Editing a nanobody against ribonuclease VapC

The binder covers a mostly helical patch of ribonuclease VapC from an unclassified Candidatus Bathyarchaeota archaeon. Two helical stretches and their neighboring loop and strand residues present a hydrophobic center with charged side chains around the rim. None of these binders has been made or assayed, so every structure and outcome below is computed.

Target sequence: MNQQTMILDSNVLIKLIVNEPNSEKARRRIREVIEENFSLYTIDIALAESLNALWKHVKLHRDLQKREAESAAKDLKELYDSLNVITTRELLDEAVETALTWDITVYDSLYVAAAKKLRATLYTADQKLYNVSKKIVSSELLT

Starting nanobody: DVQLQASGGGSVQAGGSLRLSCVASQNGAFRHRAGWYRQVPGSQRERVALIALLIGLYAGSVEGRFTISRDNAKNSIYLQMNNLKPEDSAVYYCRAQRDVAYWGQGTQVTVSS

Here is the predicted structure of the unmutated complex.
């Protein structure tokens, strides 16, 4: 069976919920992969990372009101619940090896480890993560 | 095992509207891919609408006229069908899929000229 699989990082998840630069491109790409019957995954820490991005929109960037962030958090939970999720515990050995070998954070290495385990494409909006991950796993950068 | 119960079908004149509902027996049944299919006797079921990752996708023949929605609190999905045409007449089935697909029993929609 030739099921294609894509891992979404937290930067992509937040762009699907909050209108940021390239959110339209992210939605268009996700529509395409749904039509192609991709299996869609993320990792367990992506929810916390995405929630922290909402907090930054309110407290640091000041481009989102509290009520809007609460509504976005509800949507984010619903989005996360609609994805397949791999836990940090399931990825532990691969993630530690990847982080130490490639000098990236454990947080970033978890996405790479998930893509490696599933033979999946990592879809990220983070240029620095992409520059490393493309050397290890199939990777796609949202631009 | 998940059991899906579809309802809301009926007879309507062309140009009319109907709203289909599908309730699942287990919470979370519609979290992943969920959709509506339709079938005319003698033909294969065709996908009419799909909701995944908060995105609705539609068959070209119904785009702009039909809207799929989901209500997690009621463990339900819906299909709002507007500007109905005789060629929309079919049995409509709801579907929930994660690893395995679950189907509702179907609800008949009949659109007369």
């Amino acid at each position: 069976m030739n099921q294609q699989t894509m891992i979404l990082d937290s930067n992509v998840l937040i762009k699907l919920i909050v209108n940021e630069p390239n959110s339209e491109k992210a939605r268009r790409r996700i529509r395409e992969v749904i039509e192609e019957n991709f299996s869609l995954y993320t990792i367990d820490i992506a929810l916390a990372e995405s929630l922290n991005a909402l907090w930054k929109h309110v407290k640091l960037h000041r481009d989102l009101q509290k009520r809007e962030a609460e509504s976005a958090a509800k949507d984010l939970k619903e989005l996360y619940d609609s994805l397949n999720v791999i836990t940090t515990r399931e990825l532990l050995d691969e993630a530690v090896e990847t982080a130490l070998t490639w000098d990236i954070t454990v947080y970033d290495s978890l996405y790479v480890a998930a893509a490696k385990k599933l033979r999946a494409t990592l879809y990220t909006a983070d240029q620095k993560l992409y520059n490393v991950s493309k050397k290890i796993v199939s990777s796609e950068l949202l631009t | 095992d998940v059991q899906l119960q579809a309802s809301g079908g009926g007879s309507v004149q062309a140009g009319g509207s109907l709203r289909l509902s599908c309730v699942a027996s287990q919470n979370g049944a519609f979290r992943h891919r969920a959709g509506w299919y339709r079938q005319v006797p003698g033909s294969q079921r065709e996908r009419v609408a799909l909701i995944a990752l908060l995105i609705g996708l539609y068959a070209g023949s119904v785009e702009g006229r039909f809207t799929i929605s989901r209500d997690n609190a009621k463990n339900s999905i819906y299909l709002q069908m507007n500007n109905l045409k005789p060629e929309d007449s079919a049995v409509y089935y709801c579907r929930a899929q994660r690893d395995v697909a679950y189907w509702g029993q179907g609800t008949q929609v009949t659109v007369s000229s």

Numbering runs sequentially along each chain and follows no antibody scheme. The target's hydrophobic center includes I30, I34, L40, L79 and L83, and its rim includes R31, E35, D75, E78 and D81. The nanobody meets it with CDR1, CDR2 and the framework arginines R47 and R70. Each round edits the template, meaning the best binder so far, and is judged against it. The target and the starting nanobody each have an R31, so watch the labels.

Round 1. L54F enlarges a CDR2 leucine that lies against target D75, E78 and L79. When it is applied, contact with the target is expected to weaken. The model cannot place the variant reliably, so there are no new contacts to read. A rigid ring may fit this stretch of helix less well than leucine does. The template stays.

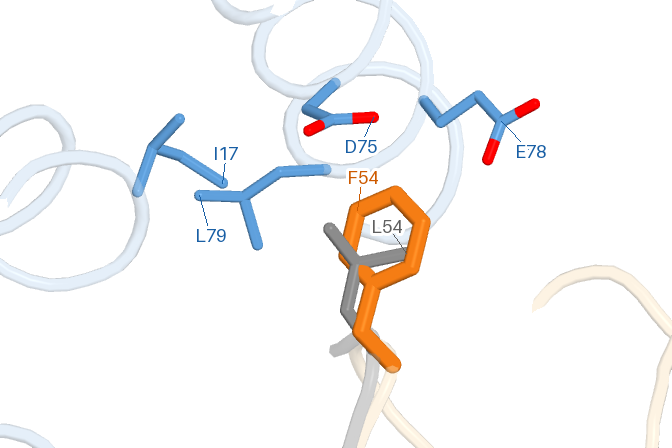
L54F beside target D75, E78 and L79, with the old side chain in gray, the new one in orange and target residues in blue. Dashes in these pictures mark polar contacts in a single prediction; only those that persist from model to model count as bonds in the text.

Round 2. R31K shortens the binder's CDR1 arginine, which rests on target D81, and L50F enlarges a CDR2 leucine that only grazes target I34. Under these edits, predicted affinity goes down sharply, and no dependable binding position emerges. Lysine keeps the charge, so crowding by the new ring is a reasonable suspect, but the pair cannot be separated. Neither is kept.

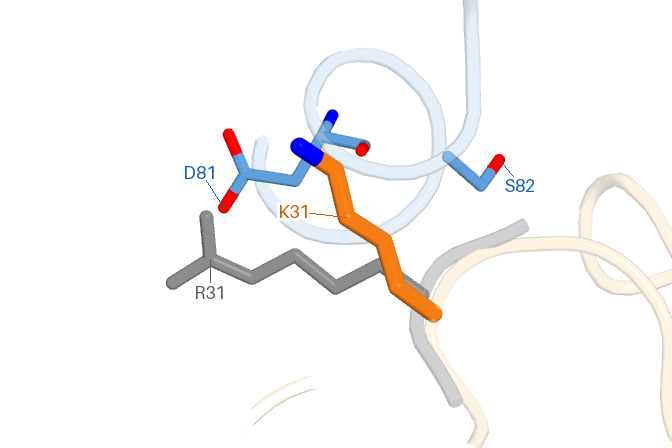
R31K on the binder, near target D81 and S82.

Round 3. G56A is in CDR2 and R98K in CDR3, and neither old residue touches the target consistently. If the binder is given both, it is predicted to bind better. The A56 backbone now hydrogen bonds to target R31, while K98 just brushes target N84. Alanine restricts the backbone more than glycine and may steady the loop, though either edit could be responsible. Both enter the template.

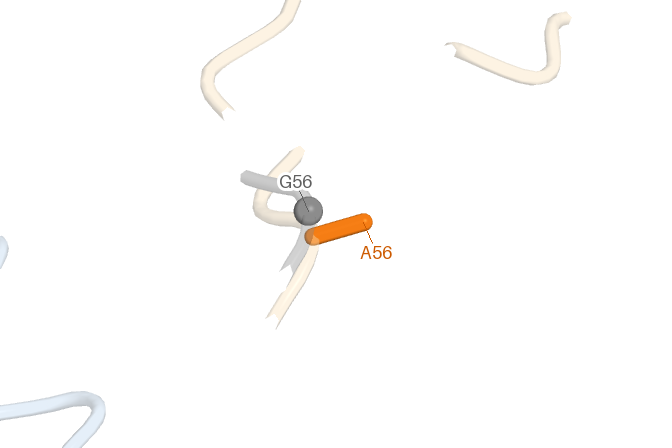
G56A, with no target residue close enough to be drawn.

Round 4. H32Y replaces a CDR1 histidine sitting on target S82, and I55D replaces a CDR2 isoleucine nestled against target I30, R31 and I34. The complex with this binder is predicted to be far looser than with the template, and its geometry is left uncertain. Burying a carboxylate against isoleucines is usually costly, although the tyrosine could also contribute. Both are dropped.

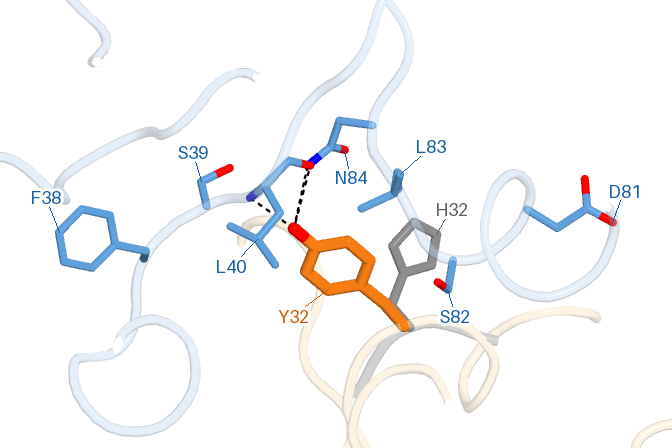
H32Y near target F38, L40, S82, L83 and N84.

Round 5. A56W and L57W put adjacent tryptophans in CDR2, where A56 makes its backbone bond to target R31 and L57 covers target R31, I34 and E35. With these edits, predicted binding comes out weaker. W56 finds no stable contact, and W57 hydrogen bonds to target E35 but leaves I34. Binder R33 and I55 also lose interactions with I34. New polar contacts, including a salt bridge from binder R31 to target D81, apparently cannot make up the loss. The template stays.

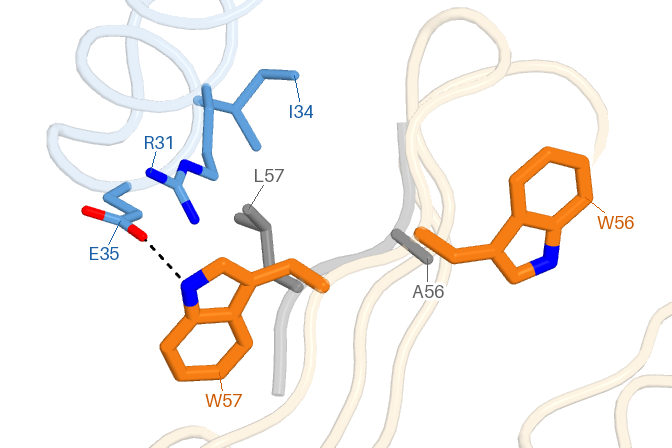
A56W and L57W beside target R31, I34 and E35.

Round 6. I55V trims one carbon from the side chain touching target I30, R31 and I34. When it is applied, modelled contact with the target weakens. V55 still meets R31 and I34 but falls short of I30, and target I34 trades contact with binder R33 for contact with L53. Reaching I30 seems to matter, so isoleucine stays.

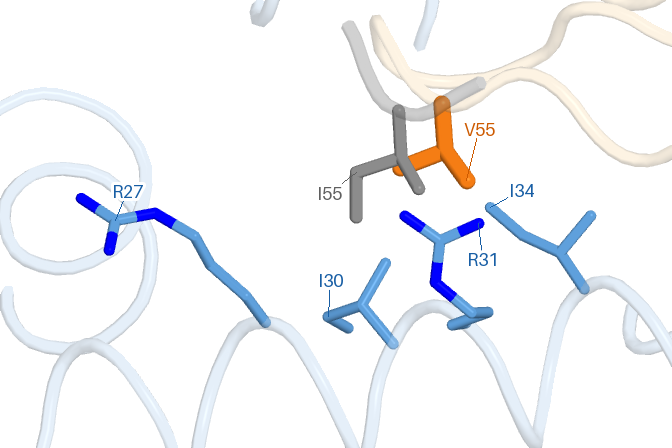
I55V among target R27, I30, R31 and I34.

Round 7. H32F replaces the histidine on target S82, and L57D replaces the leucine over target R31, I34 and E35. Under this pair, modelled affinity goes down. F32 spreads across target S82, L83 and N84. D57 forms a salt bridge with target R31, but it gives up I34 and sits near the like charge of E35, which may outweigh the gains. Neither edit is carried forward.

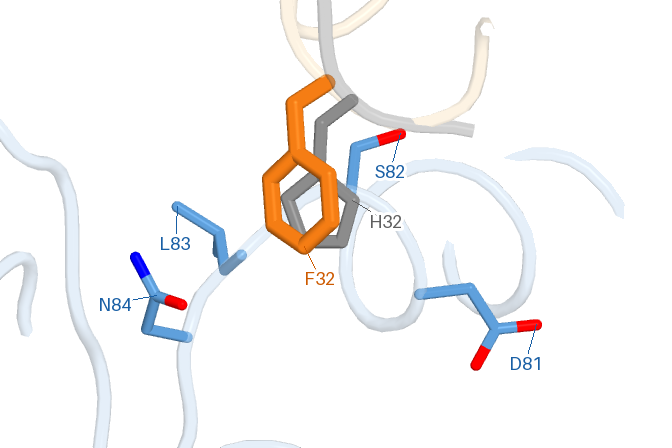
H32F beside target D81, S82, L83 and N84.

Round 8. R33K changes a CDR1 arginine that leans on target I34 and hydrogen bonds to the backbone of I34 and F38. L57V shrinks the leucine over target R31, I34 and E35. Given both, the binder is expected to bind about the same. K33 bonds to target N37 instead, and V57 keeps the leucine's partners. Binder R47 adds a bond to the target E35 backbone, and L50 settles on I34. Gains and losses may simply cancel, and the template is unchanged.

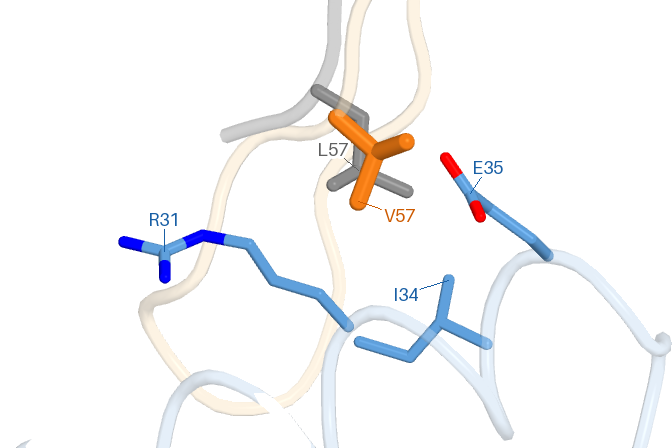
L57V beside target R31, I34 and E35.

Round 9. R31N swaps the binder arginine on target D81 for a short neutral amide, and L57F puts a ring where leucine meets target R31, I34 and E35. The resulting complex is predicted to be tighter than with the template. Both new residues keep the old partners, while binder I55 slips off target I34, so the contacts alone do not explain the gain. Phenylalanine may cover I34 and the nonpolar stems of its charged neighbors more fully, but N31 could share the credit. Both join the template.

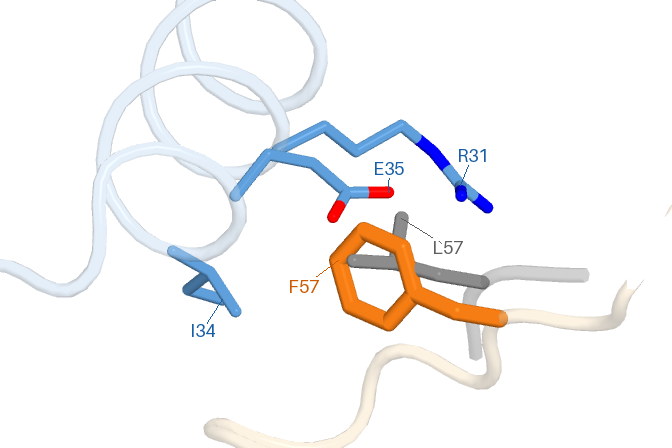
L57F against target R31, I34 and E35.

Round 10. L54Q puts a polar side chain in place of the leucine on target D75, E78 and L79. It comes with I55V, where isoleucine now touches target I30 and R31. With these edits, computed binding comes out much weaker, with no trustworthy docked arrangement. I55V alone did less damage on an earlier template, which suggests that losing the hydrophobic side chain at 54 adds to the cost. Both are discarded.

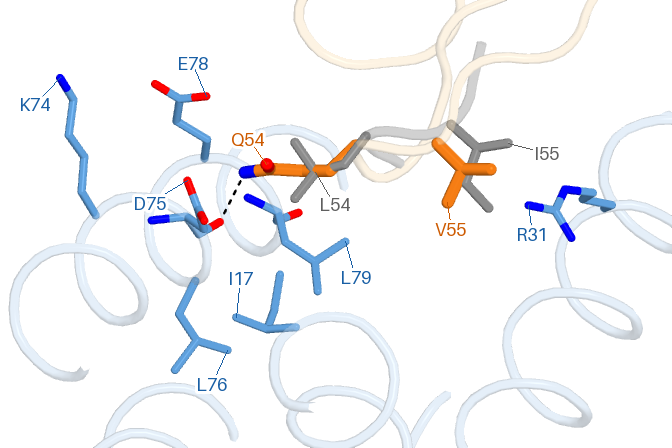
L54Q and I55V with target R31, D75, E78 and L79.

Round 11. F57Y adds a hydroxyl to the ring over target R31, I34 and E35. When it is applied, contact with the target is expected to weaken greatly. The variant has no reliable placement, so contacts offer no explanation. The hydroxyl may clash or be stranded at the ring's tip. Bulk alone is an unconvincing reason, since the round 5 binder still docks with tryptophan here. F57 stays.

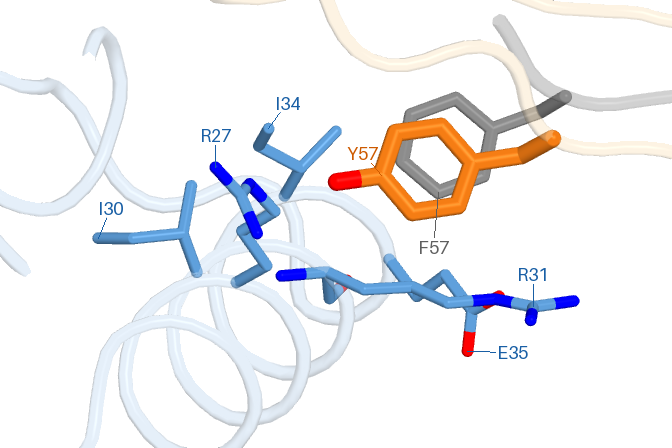
F57Y near target I30, R31, I34 and E35.

Round 12. L53F enlarges the CDR2 leucine tucked against target L40, L79 and L83, and F57K replaces the ring over target R31, I34 and E35. Under these edits, expected affinity falls steeply, and the model settles on no clear complex. F53 could crowd the hydrophobic center, and K57 would bring a positive charge close to target R31. Either might be responsible, and neither is kept.

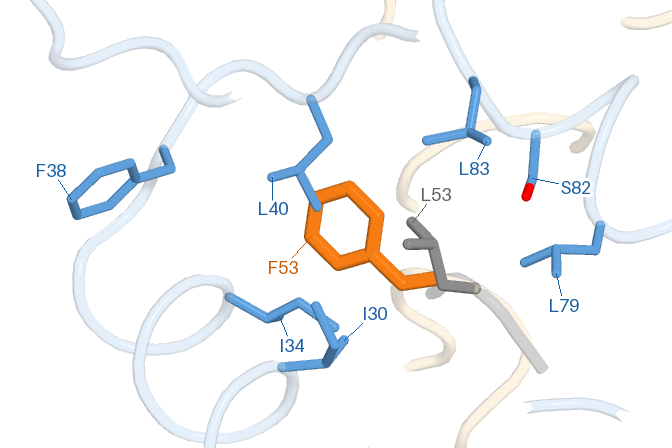
L53F, laid onto the earlier design's pose, among target I34, L40, L79 and L83.

Round 13. A52W puts the largest side chain in place of a CDR2 alanine touching target I34. Given this edit, the binder is predicted to bind far worse. How the variant would sit is unresolved, but the fused indole rings are plausibly too wide for the available space. The template stays.

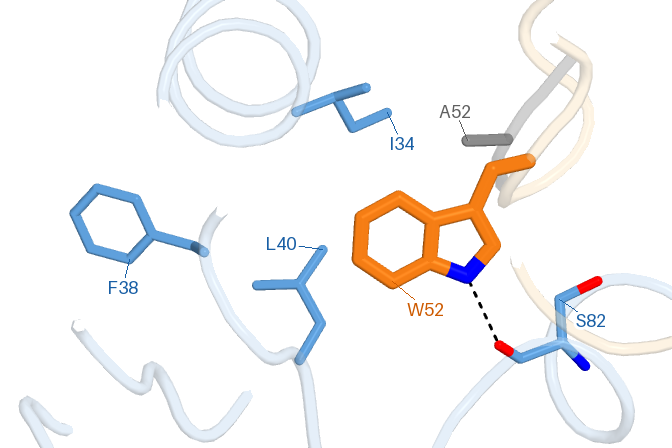
A52W near target I34, F38, L40 and S82.

Round 14. L53Y changes the leucine on target L40, L79 and L83, and I55L rearranges the branching of the residue on target I30 and R31. The modelled complex is looser than with the template. L55 keeps the same partners. Y53 retains L40 and L83 and picks up target I34 and S82, but loses L79, while binder H32 comes off L83. The ring may be unable to sit as leucine does, though I55L is not cleared of blame. Both are dropped.

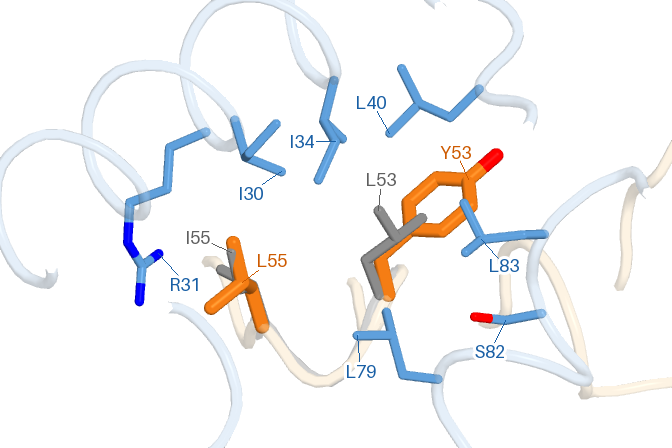
L53Y and I55L with target I30, R31, I34, L40, L79 and L83.

Round 15. H32F replaces a histidine that now touches target S82, L83 and N84 and bonds to the S82 backbone. F57E replaces the ring over target R31, I34 and E35. With this pair, predicted binding comes out much weaker. F32 keeps the packing but not the hydrogen bond. E57 pairs with target R31, abandons I34 and approaches E35, and binder R33 loses its bond to the I34 backbone. As in round 7, the salt bridge looks like a poor trade, though H32F is again present. The template stays.

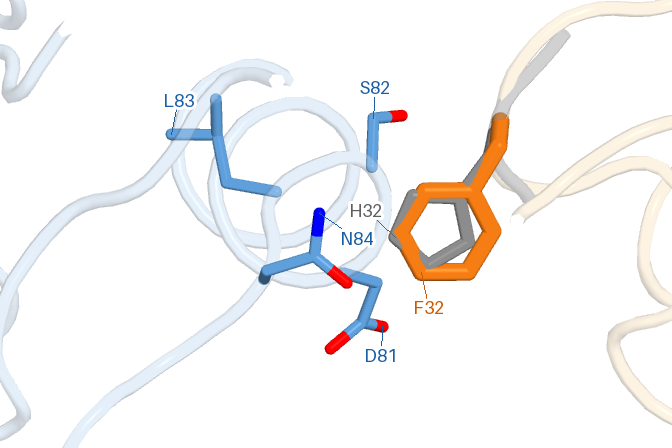
H32F against target D81, S82, L83 and N84.

Round 16. A52Y places a phenol ring where alanine touches target I34. When it is applied, contact with the target is expected to strengthen. Y52 lies against target I34 and S82 and hydrogen bonds to the S82 backbone. Binder N31 gains a backbone bond to S82, and L53 extends onto I34 and S82, although I55 leaves target R31. Tyrosine seems narrow enough to fit where tryptophan does not, with a hydroxyl that finds a partner. A52Y enters the template.

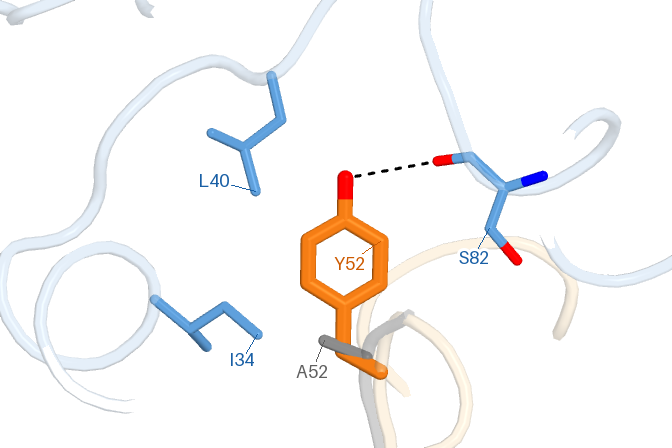
A52Y beside target I34, L40 and S82.

Round 17. R33A removes the side chain that bonds to the backbone of target I34 and F38, and F57D replaces the ring over target R31, I34 and E35. Under these edits, modelled affinity drops a long way. The binder shifts, leaving A33 on target I34 and D57 in a salt bridge with target R31. Binder N31 and Y52 lose their hold on S82, and R47 ends up near the like charge of target R31. Losing both anchors probably lets the interface slide. Neither edit is kept.

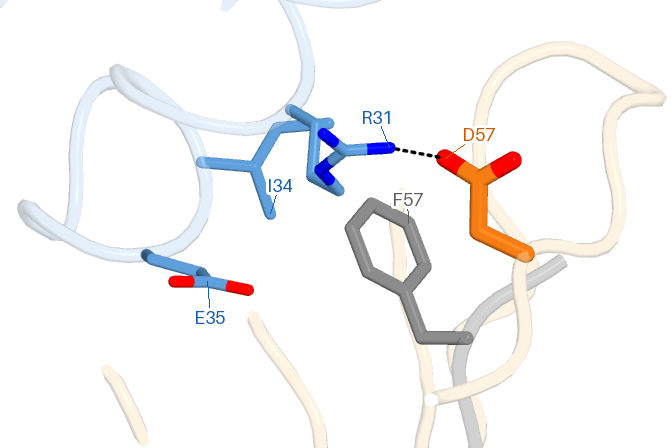
F57D beside target R31, I34 and E35.

Round 18. A34S changes a binder CDR1 alanine with no persistent target contact, and Y52A removes the ring on target I34 and S82. Given both, the binder is predicted to bind worse. S34 stays out of contact, A52 touches only I34, and the contacts that binder N31 and L53 gained in round 16 disappear. This mirror image points to the loss of tyrosine as the likely cause. The template stays.

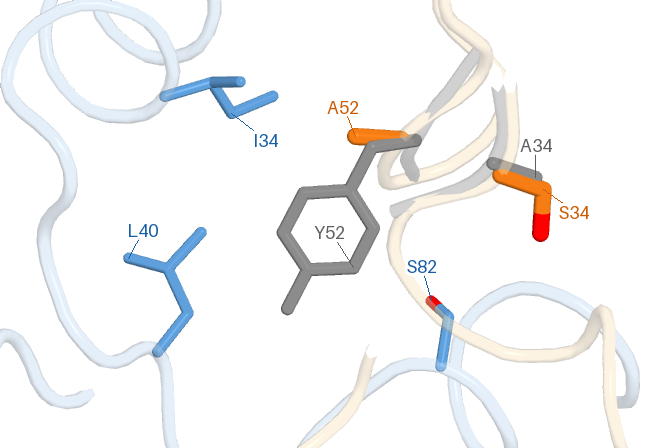
Y52A and A34S with target I34, L40 and S82.

The best design is the round 16 template, carrying R31N, A52Y, G56A, L57F and R98K. It is predicted to bind far better than the starting nanobody, with moderate confidence in the modelled interface.

Final sequence: DVQLQASGGGSVQAGGSLRLSCVASQNGAFNHRAGWYRQVPGSQRERVALIYLLIAFYAGSVEGRFTISRDNAKNSIYLQMNNLKPEDSAVYYCRAQKDVAYWGQGTQVTVSS

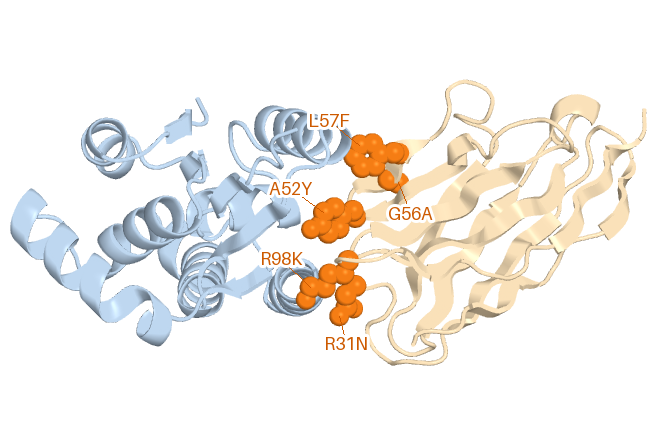
The whole final complex, with the target in pale blue, the binder in pale orange and side chains that differ from the start as orange spheres.

The predictions favor a closely fitted, mostly hydrophobic CDR2. Binder 52 suits tyrosine, which covers target I34 and bonds to the S82 backbone. Binder 53 suits leucine against target I34, L40, L79 and L83, 54 suits leucine beside target D75, and 55 suits isoleucine reaching target I30. Binder 57 does best with a nonpolar side chain over target R31, I34 and E35, and phenylalanine is the one in the top design.

Polar contacts frame this center. Binder N31 and H32 bond to target S82, R33 bonds to the backbone of target I34 and F38, and the unedited R47 and R70 form salt bridges with target E35 and E78. N31, A56 and K98 each arrived in a pair, so their individual value is unknown.

The single edits argue against tryptophan at 52, phenylalanine at 54, valine at 55 and tyrosine at 57. Paired edits add weaker warnings against rings at 53 and charges at 55 or 57. In these models, covering the target's hydrophobic center is favored over trading that cover for a salt bridge at the rim.